Engineer: The target is a PhiE125 gp8 family phage protein from Phyllobacterium.

Target sequence: MTMTLIKPPALEPVTLVEVRQFLRLADNNEDELLEGLVKAARETLETQTGLALINQTFRLYIDQWPSRGLIRIGKYPLQSLGPVTAFGDDGSPSVIAEHDLHLETASRPARLYIASRAGNAGALEVDFVAGFGETGKDVPDALRHAILTLVAHWYEFRGVYGAVQQPVSYPPAFERVIGLWRKVSL

Starting minibinder: DDDIVIYNEAQARAYIESLDVSEEERERYKKALQKILDYAKARGFKEGDPSMIWLLYILKKFILKQIAAR

In silico complex, binder last:
């Protein structure tokens, strides 16, 4: 089972205005640096938790028919299901009809049940959207704050290049938040 | 042999031509390749995309299953 990001998030969960305010910066002279830190912090949080914060499109590749027709989708929260394509013995693609698909999004991971196997189909391609929504307003405040905390941490230590102190661990506030979200399941 | 990753149409065709199979089987595999290429075009997958490499992997897997069943 392999997953690829097809459409990245259109924006970040926090704005540069919010970041500058959090850091108490008076101007925008470091916006390029802050953009990089926000992106890195968001990607770090998403990797550590399996979350997608702003809506993103993924493609899941499955090279065997799933046991009991069950697929567990490893990104949370699942917003919508795109095309689900089965591949037959001759490589022929066939889009699975919506009435043969049952999606449970309340659980983590989300569960996709396929009611019937078309012929001897042996592979699946699943498109889906994951995220809390299209803007930072849709992202839980605790996650947005964790990003700001991590950005602030890296910003504070940016001048410690080659320094005695290297970040061996994330800030405690950030670690607490990712710990809570890493284990959320139903 | 089975660890070779097929990255594009040219490599897929070369792979099919290299098989020790009948001409009827070879034509069947070329038709399967064309179905996959047509699907990839309809989806907008480009040469080198992970989605294209995945489709060519599925084709190779299908061919190997057919050969093993002989």
């Amino acid at each position: 089972m392999t997953m690829t990001l097809i459409k990245p998030p259109a924006l970040e969960p926090v704005t540069l205005v919010e970041v500058r305010q959090f850091l108490r910066l008076a101007d925008n002279n470091e916006d390029e640096l802050l953009e990089g830190l926000v992106k890195a912090a968001r990607e770090t949080l998403e990797t550590q938790t399996g979350l997608a914060l702003i809506n993103q499109t993924f493609r899941l590749y499955i090279d065997q028919w799933p046991s009991r027709g069950l697929i567990r989708i490893g990104k949370y929260p699942l917003q919508s299901l795109g095309p689900v394509t089965a591949f037959g013995d001759d490589g022929s693609p066939s889009v699975i009809a919506e009435h043969d698909l049952h999606l449970e999004t309340a659980s983590r991971p989300a569960r996709l049940y396929i009611a019937s196997r078309a012929g001897n189909a042996g592979a699946l391609e699943v498109d889906f959207v994951a995220g809390f929504g299209e803007t930072g307003k849709d992202v839980p405040d605790a996650l947005r704050h964790a990003i700001l905390t991590l950005v602030a941490h890296w910003y504070e230590f940016r001048g410690v290049y080659g320094a005695v102190q290297q970040p061996v661990s994330y800030p405690p506030a950030f670690e607490r938040v990712i710990g809570l979200w890493r284990k959320v399941s139903l | 042999d089975d660890d070779i990753v097929i990255y594009n149409e040219a490599q897929a065709r070369a792979y099919i031509e290299s098989l020790d199979v009948s001409e009827e089987e070879r034509e069947r595999y070329k038709k399967a390749l064309q179905k996959i290429l047509d699907y990839a075009k309809a989806r907008g997958f480009k040469e080198g995309d992970p989605s294209m490499i995945w489709l060519l992997y599925i084709l190779k897997k299908f061919i190997l299953k057919q050969i093993a069943a002989r």

Analyst: Every structure and binding effect here is a computed estimate, and none has been measured.

Engineer: Does R43W leave the binder holding the target better or worse than the starting design, our template?

Analyst: Far worse, by prediction. Arg43, on binder helix 2, forms salt bridges with target Glu125 and Asp127, despite the like charge of target Arg59 nearby. Bulky, neutral tryptophan cannot pair with those acids, and the candidate has no reliable placement on the target.

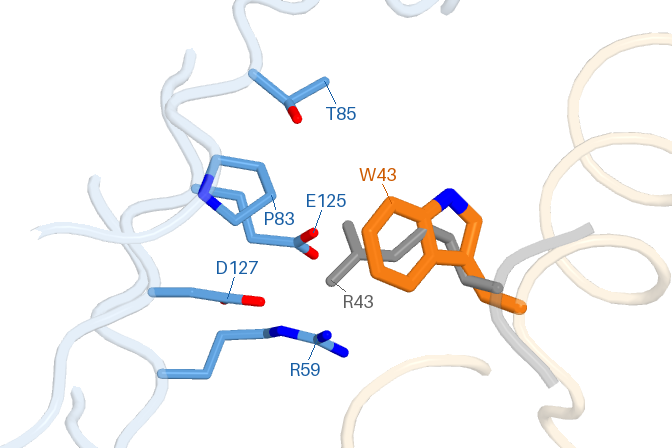
R43W near target Arg59, Glu125 and Asp127, with the old side chain gray, the new one orange and target residues blue. Only one of the repeated predictions is pictured each time, with dashes for its possible hydrogen bonds; only those that persist from model to model count as bonds in the text.

Engineer: Evaluate R43Q: better binder, worse, or equivalent?

Analyst: A much worse binder, as modelled. Glutamine is slim and can hydrogen-bond, but it is shorter and uncharged. The binding mode becomes uncertain, suggesting that polarity alone cannot replace the salt bridges.

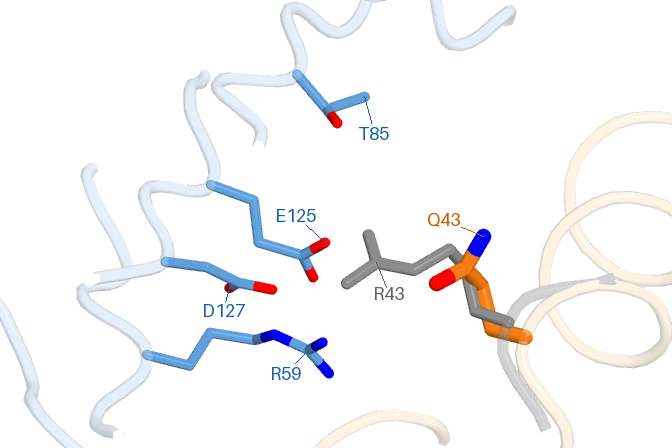
R43Q beside target Arg59, Glu125 and Asp127.

Engineer: If W54V/L55Y were built, would it beat the template?

Analyst: Probably not; it is predicted to fall far short. On binder helix 3, Trp54 rests against target Tyr61 and Ala123, and Leu55 against target Phe87. Valine gives up a broad ring while tyrosine adds bulk next door. Either could explain why no convincing complex emerges.

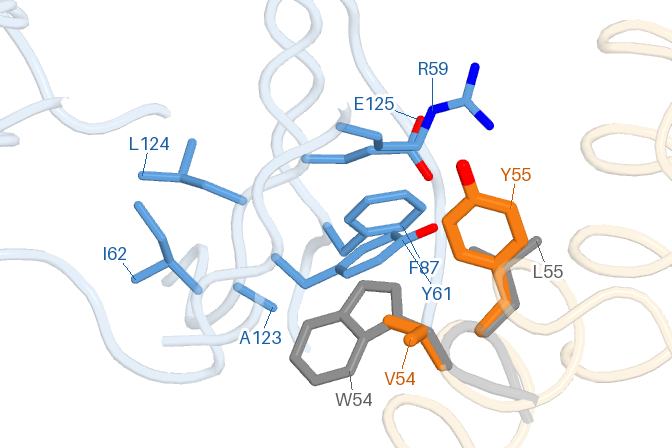
W54V/L55Y laid onto the earlier design's pose, near target Tyr61, Phe87 and Ala123.

Engineer: How does Y39I/F62R fare against the template?

Analyst: It fares far worse in the prediction. Binder Tyr39, on helix 2, hydrogen-bonds to target Thr85 and Glu125 and also touches Phe87 and Pro93. Isoleucine has neither its ring nor its hydroxyl. Binder Phe62, on helix 3, lies against target Asp89 and Asp90, which might suit arginine, yet the candidate docks unreliably. The two effects cannot be separated.

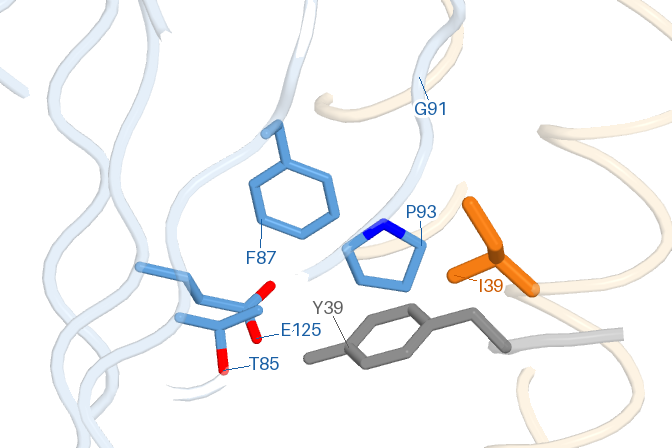
Y39I among target Thr85, Phe87, Pro93 and Glu125.

Engineer: Is R43Y a tighter or looser binder than the template?

Analyst: Predicted to be much looser. Tyrosine offers the target's acids a hydroxyl but no positive charge, and the binder's position is again unresolved.

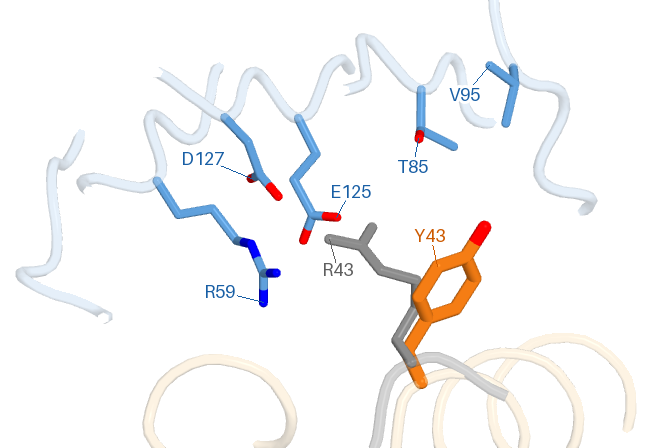
R43Y near target Arg59, Glu125 and Asp127.

Engineer: Tell me whether R43Q/I58M holds the target more or less firmly than the template does.

Analyst: Far less firmly, as computed, with no dependable binding mode. Binder Ile58, on helix 3, contacts target Ala123. Flexible methionine there does not rescue R43Q, which already does badly alone, so its own effect stays unknown.

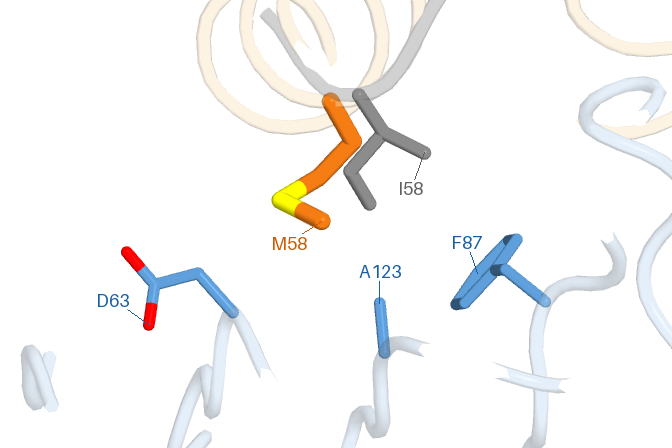
I58M near target Asp63, Phe87 and Ala123.

Engineer: Evaluate K35E/I58E against the template.

Analyst: A far worse predicted binder, with no trustworthy placement. Lys35, on binder helix 2, forms a salt bridge with target Asp90 and a hydrogen bond with Ser92. Glutamate there could repel Asp90, while glutamate at binder position 58 brings charge to a hydrophobic contact. Either or both may be responsible.

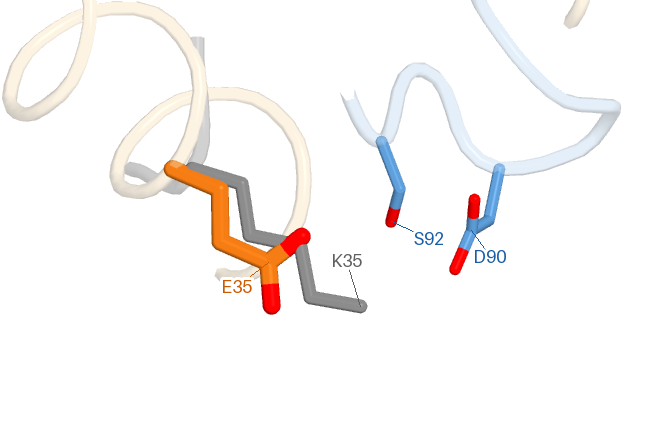
K35E laid onto the earlier design's pose, beside target Asp90 and Ser92.

Engineer: Would R43M beat the template?

Analyst: Probably not; it is expected to fall well short, and its docking is uncertain. Methionine is long and flexible like arginine, but neutral. Aromatic, polar and hydrophobic replacements all suffer, pointing to the charge pairing with target Glu125 and Asp127 as what matters.

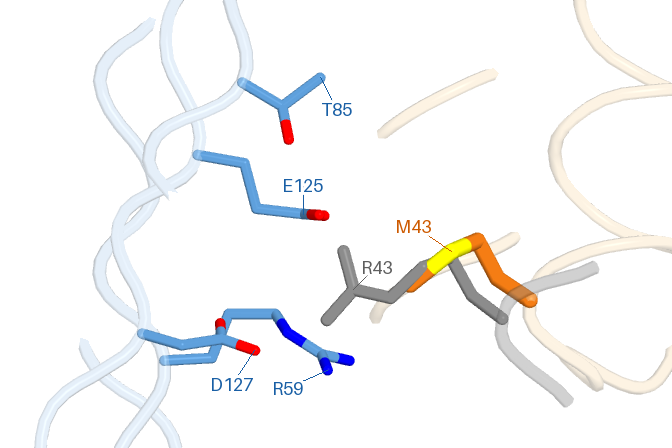
R43M beside target Arg59, Glu125 and Asp127.

Engineer: How does S51V fare?

Analyst: It fares worse, by prediction. Ser51, on binder helix 3, hydrogen-bonds to target Arg59 and Tyr61. Valine's side chain cannot do that, which may be why the model finds no clear way to seat the binder.

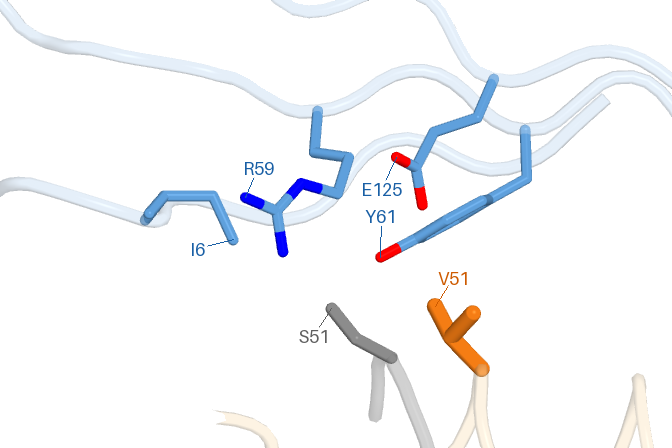
S51V near target Ile6, Arg59 and Tyr61.

Engineer: Is L55V tighter or looser?

Analyst: Tighter, as modelled. The smaller valine still meets target Phe87, as leucine does. Binder Arg43 gains contact with target Pro83, while binder Lys35 loses its salt bridge to Asp90 and binder Ile36 leaves Gly91. These shifts do not clearly explain the gain. L55V joins the template.

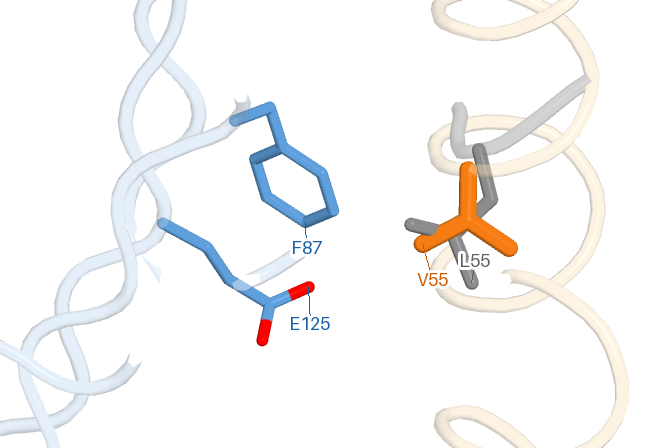
L55V beside target Phe87 and Glu125.

Engineer: Does F45Y/F62I bind the target better or worse than this new template?

Analyst: Far better, by prediction. Phe45, in a binder loop, lies against target Arg59 and Glu125. Tyrosine keeps that contact and hydrogen-bonds to both, plausibly satisfying charged groups that a bare ring only covers. Binder Ile62 touches just target Asp89, where phenylalanine also reaches Asp90 and Gly91.

Elsewhere in the binder, Lys35 regains its salt bridge and settles against target Gly91 and Ser92, while Arg43 leaves Pro83 and Val55 leaves Phe87. Neither edit can take sole credit, and both enter the template.

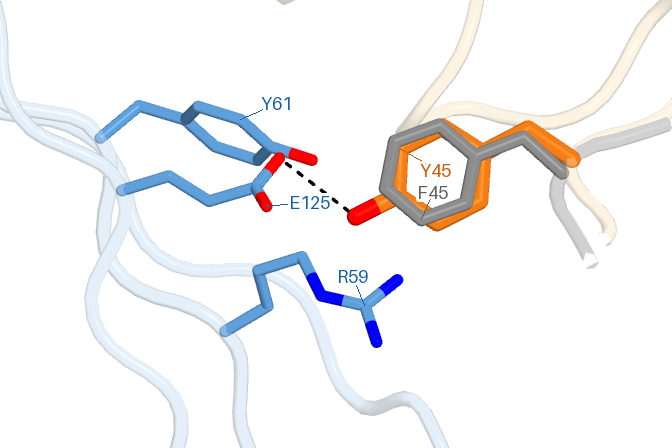
F45Y near target Arg59, Tyr61 and Glu125.

Engineer: Evaluate Y45W: better, worse, or equivalent?

Analyst: A worse binder, as computed. Tryptophan still covers target Arg59 and Glu125 but loses the hydrogen bonds, and a new salt bridge from binder Lys61 to target Asp63 does not compensate. Tyrosine's hydroxyl seems more useful than a larger ring.

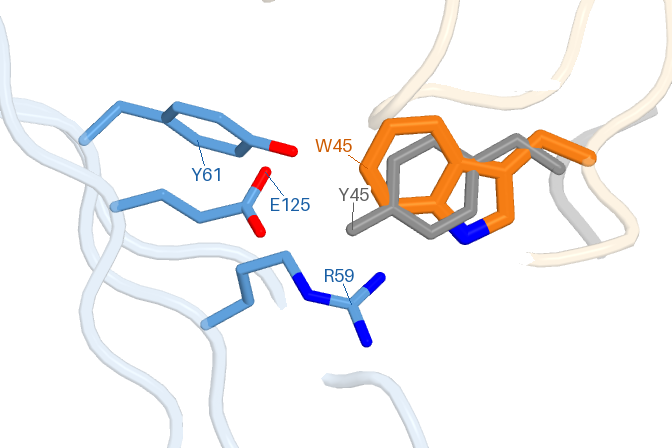
Y45W near target Arg59, Tyr61 and Glu125.

Engineer: Would K35N/Q66K beat the template?

Analyst: Probably not; they are predicted to be about even. Binder Asn35 trades the Asp90 salt bridge and Ser92 contacts for a hydrogen bond to target Asp90's backbone. On helix 3, Lys66 replaces glutamine's hydrogen bond to target Asp89's backbone with a salt bridge to that residue. Binder Lys61 pairs with Asp63, but binder Tyr39 loses its bond to Thr85. The exchanges may cancel, and the template stays.

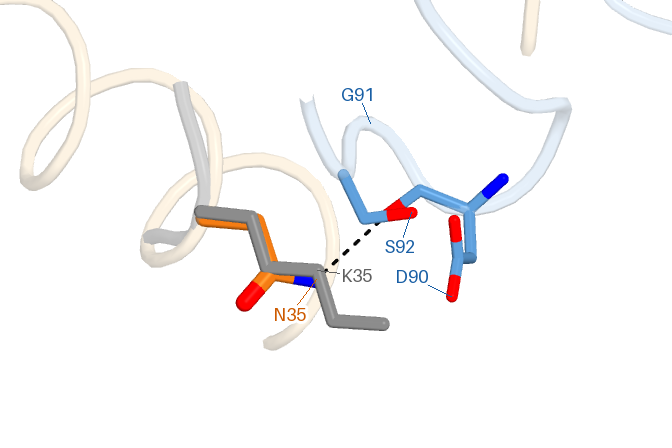
K35N beside target Asp90, Gly91 and Ser92.

Engineer: How does I58L fare?

Analyst: About equally, in the prediction. Leucine contacts target Phe87 and Ala123 just as isoleucine now does, so this spot appears to accept either shape. Binder Lys61 gains the Asp63 salt bridge and binder Ile36 slips off Phe87. The template keeps isoleucine.

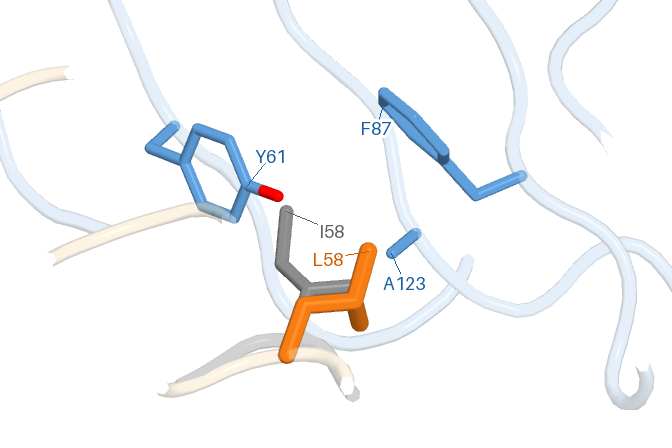
I58L among target Tyr61, Phe87 and Ala123.

Engineer: Is K35N alone tighter or looser?

Analyst: Neither; predicted affinity roughly matches the template, which stays. Asparagine again bonds to target Asp90's backbone and keeps touching Gly91. Binder Ala32 now meets Asp90, and binder Lys61 pairs with Asp63. Lysine's charge at position 35 thus looks dispensable when a neutral polar group takes over.

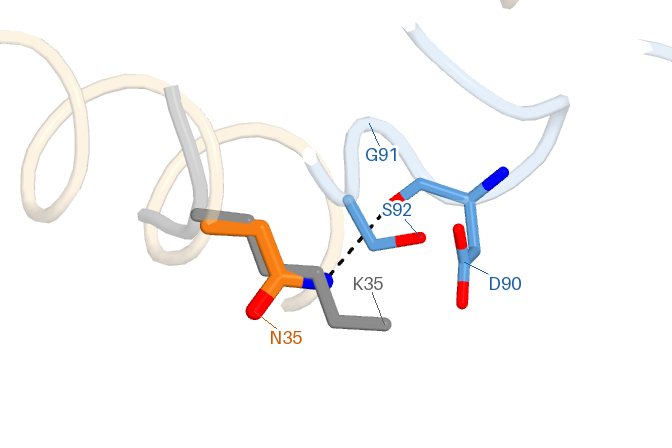
K35N near target Asp90, Gly91 and Ser92.

Engineer: Tell me whether S51D/Q66K strengthens or weakens the binder's hold on the target.

Analyst: Neither; modelled binding looks about equal to the template's. Binder Asp51 keeps serine's hydrogen bond to target Tyr61 and forms a salt bridge with Arg59. Unlike valine it engages both, which may be why it is tolerated. Binder Lys66 again pairs with Asp89, and binder Trp54 gains contact with Ala123 and a hydrogen bond to Glu125. Against that, binder Tyr39 loses its Thr85 bond and binder Lys61 leaves Asp63. Neither edit is kept.

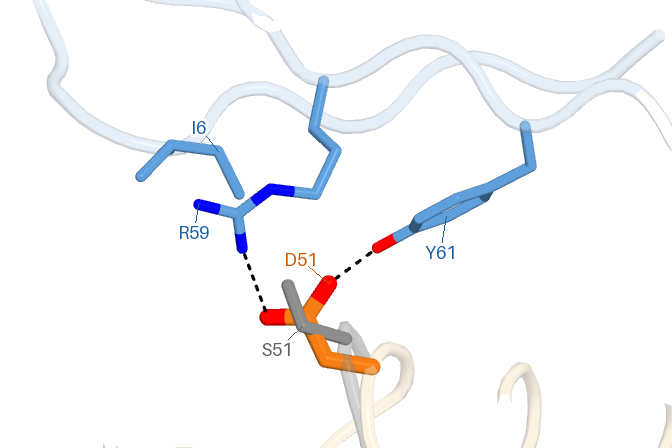
S51D near target Ile6, Arg59 and Tyr61.

Engineer: Evaluate Y45L/Y57I against the template.

Analyst: A far worse binder, by prediction. Binder Leu45 only grazes target Arg59, losing tyrosine's hydrogen bonds and its Glu125 contact. Tyr57, on binder helix 3, lies against target Asp63 and hydrogen-bonds to it, whereas isoleucine makes no lasting contact. Binder Ile36 also leaves Phe87, though binder Lys61 pairs with Asp63. Either missing tyrosine could drive the drop, and the template stands.

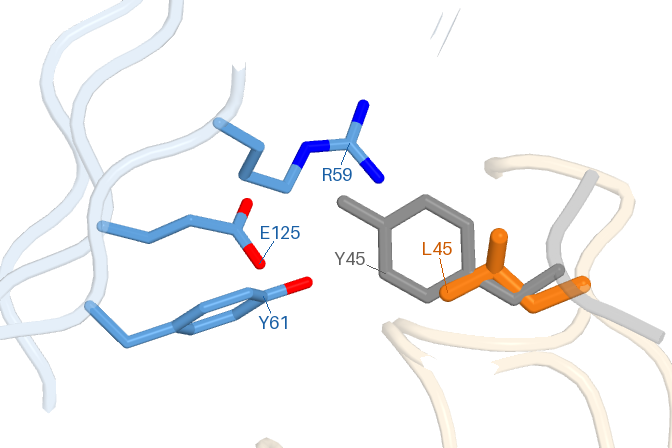
Y45L near target Arg59, Tyr61 and Glu125.

Engineer: Which design comes out best overall?

Analyst: The one carrying F45Y/L55V/F62I, predicted to bind far better than the start, with a confidently modelled interface.

Final sequence: DDDIVIYNEAQARAYIESLDVSEEERERYKKALQKILDYAKARGYKEGDPSMIWVLYILKKIILKQIAAR

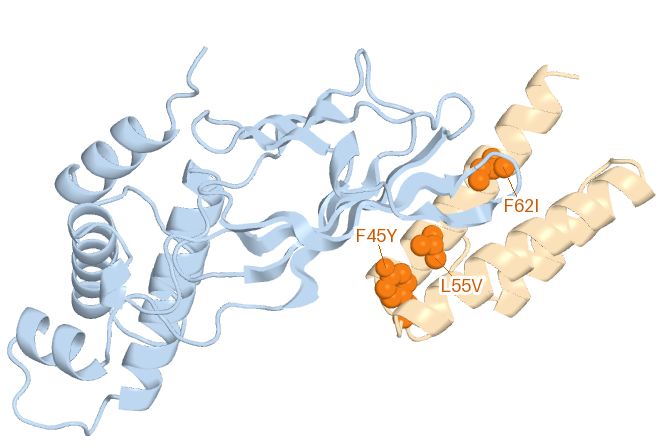
The final complex, with the target pale blue, the binder pale orange and side chains that differ from the start as orange spheres.

Engineer: What does this target want from a binder?

Analyst: The predictions favor a polar network on the target's strands, around Arg59, Glu125 and Asp127. On the binder, that means arginine at 43, tyrosine at 45 and a small hydrogen-bonding residue at 51, either serine or, as seen alongside Q66K, aspartate. Tyr39, Trp54 and Tyr57 look worth keeping, though each is changed only in a paired edit.

Near target Phe87, they favor valine over leucine at binder position 55, and isoleucine or leucine at 58. By the acidic loop holding target Asp89 and Asp90, binder position 35 takes lysine or asparagine, and isoleucine at 62 comes paired with Tyr45. Extra salt bridges at that loop or at Asp63 bring no evident gain.

The predictions disfavor neutral residues at binder position 43, losing the hydrogen bonds at 45 or 51, and placing glutamates at 35 and 58 together.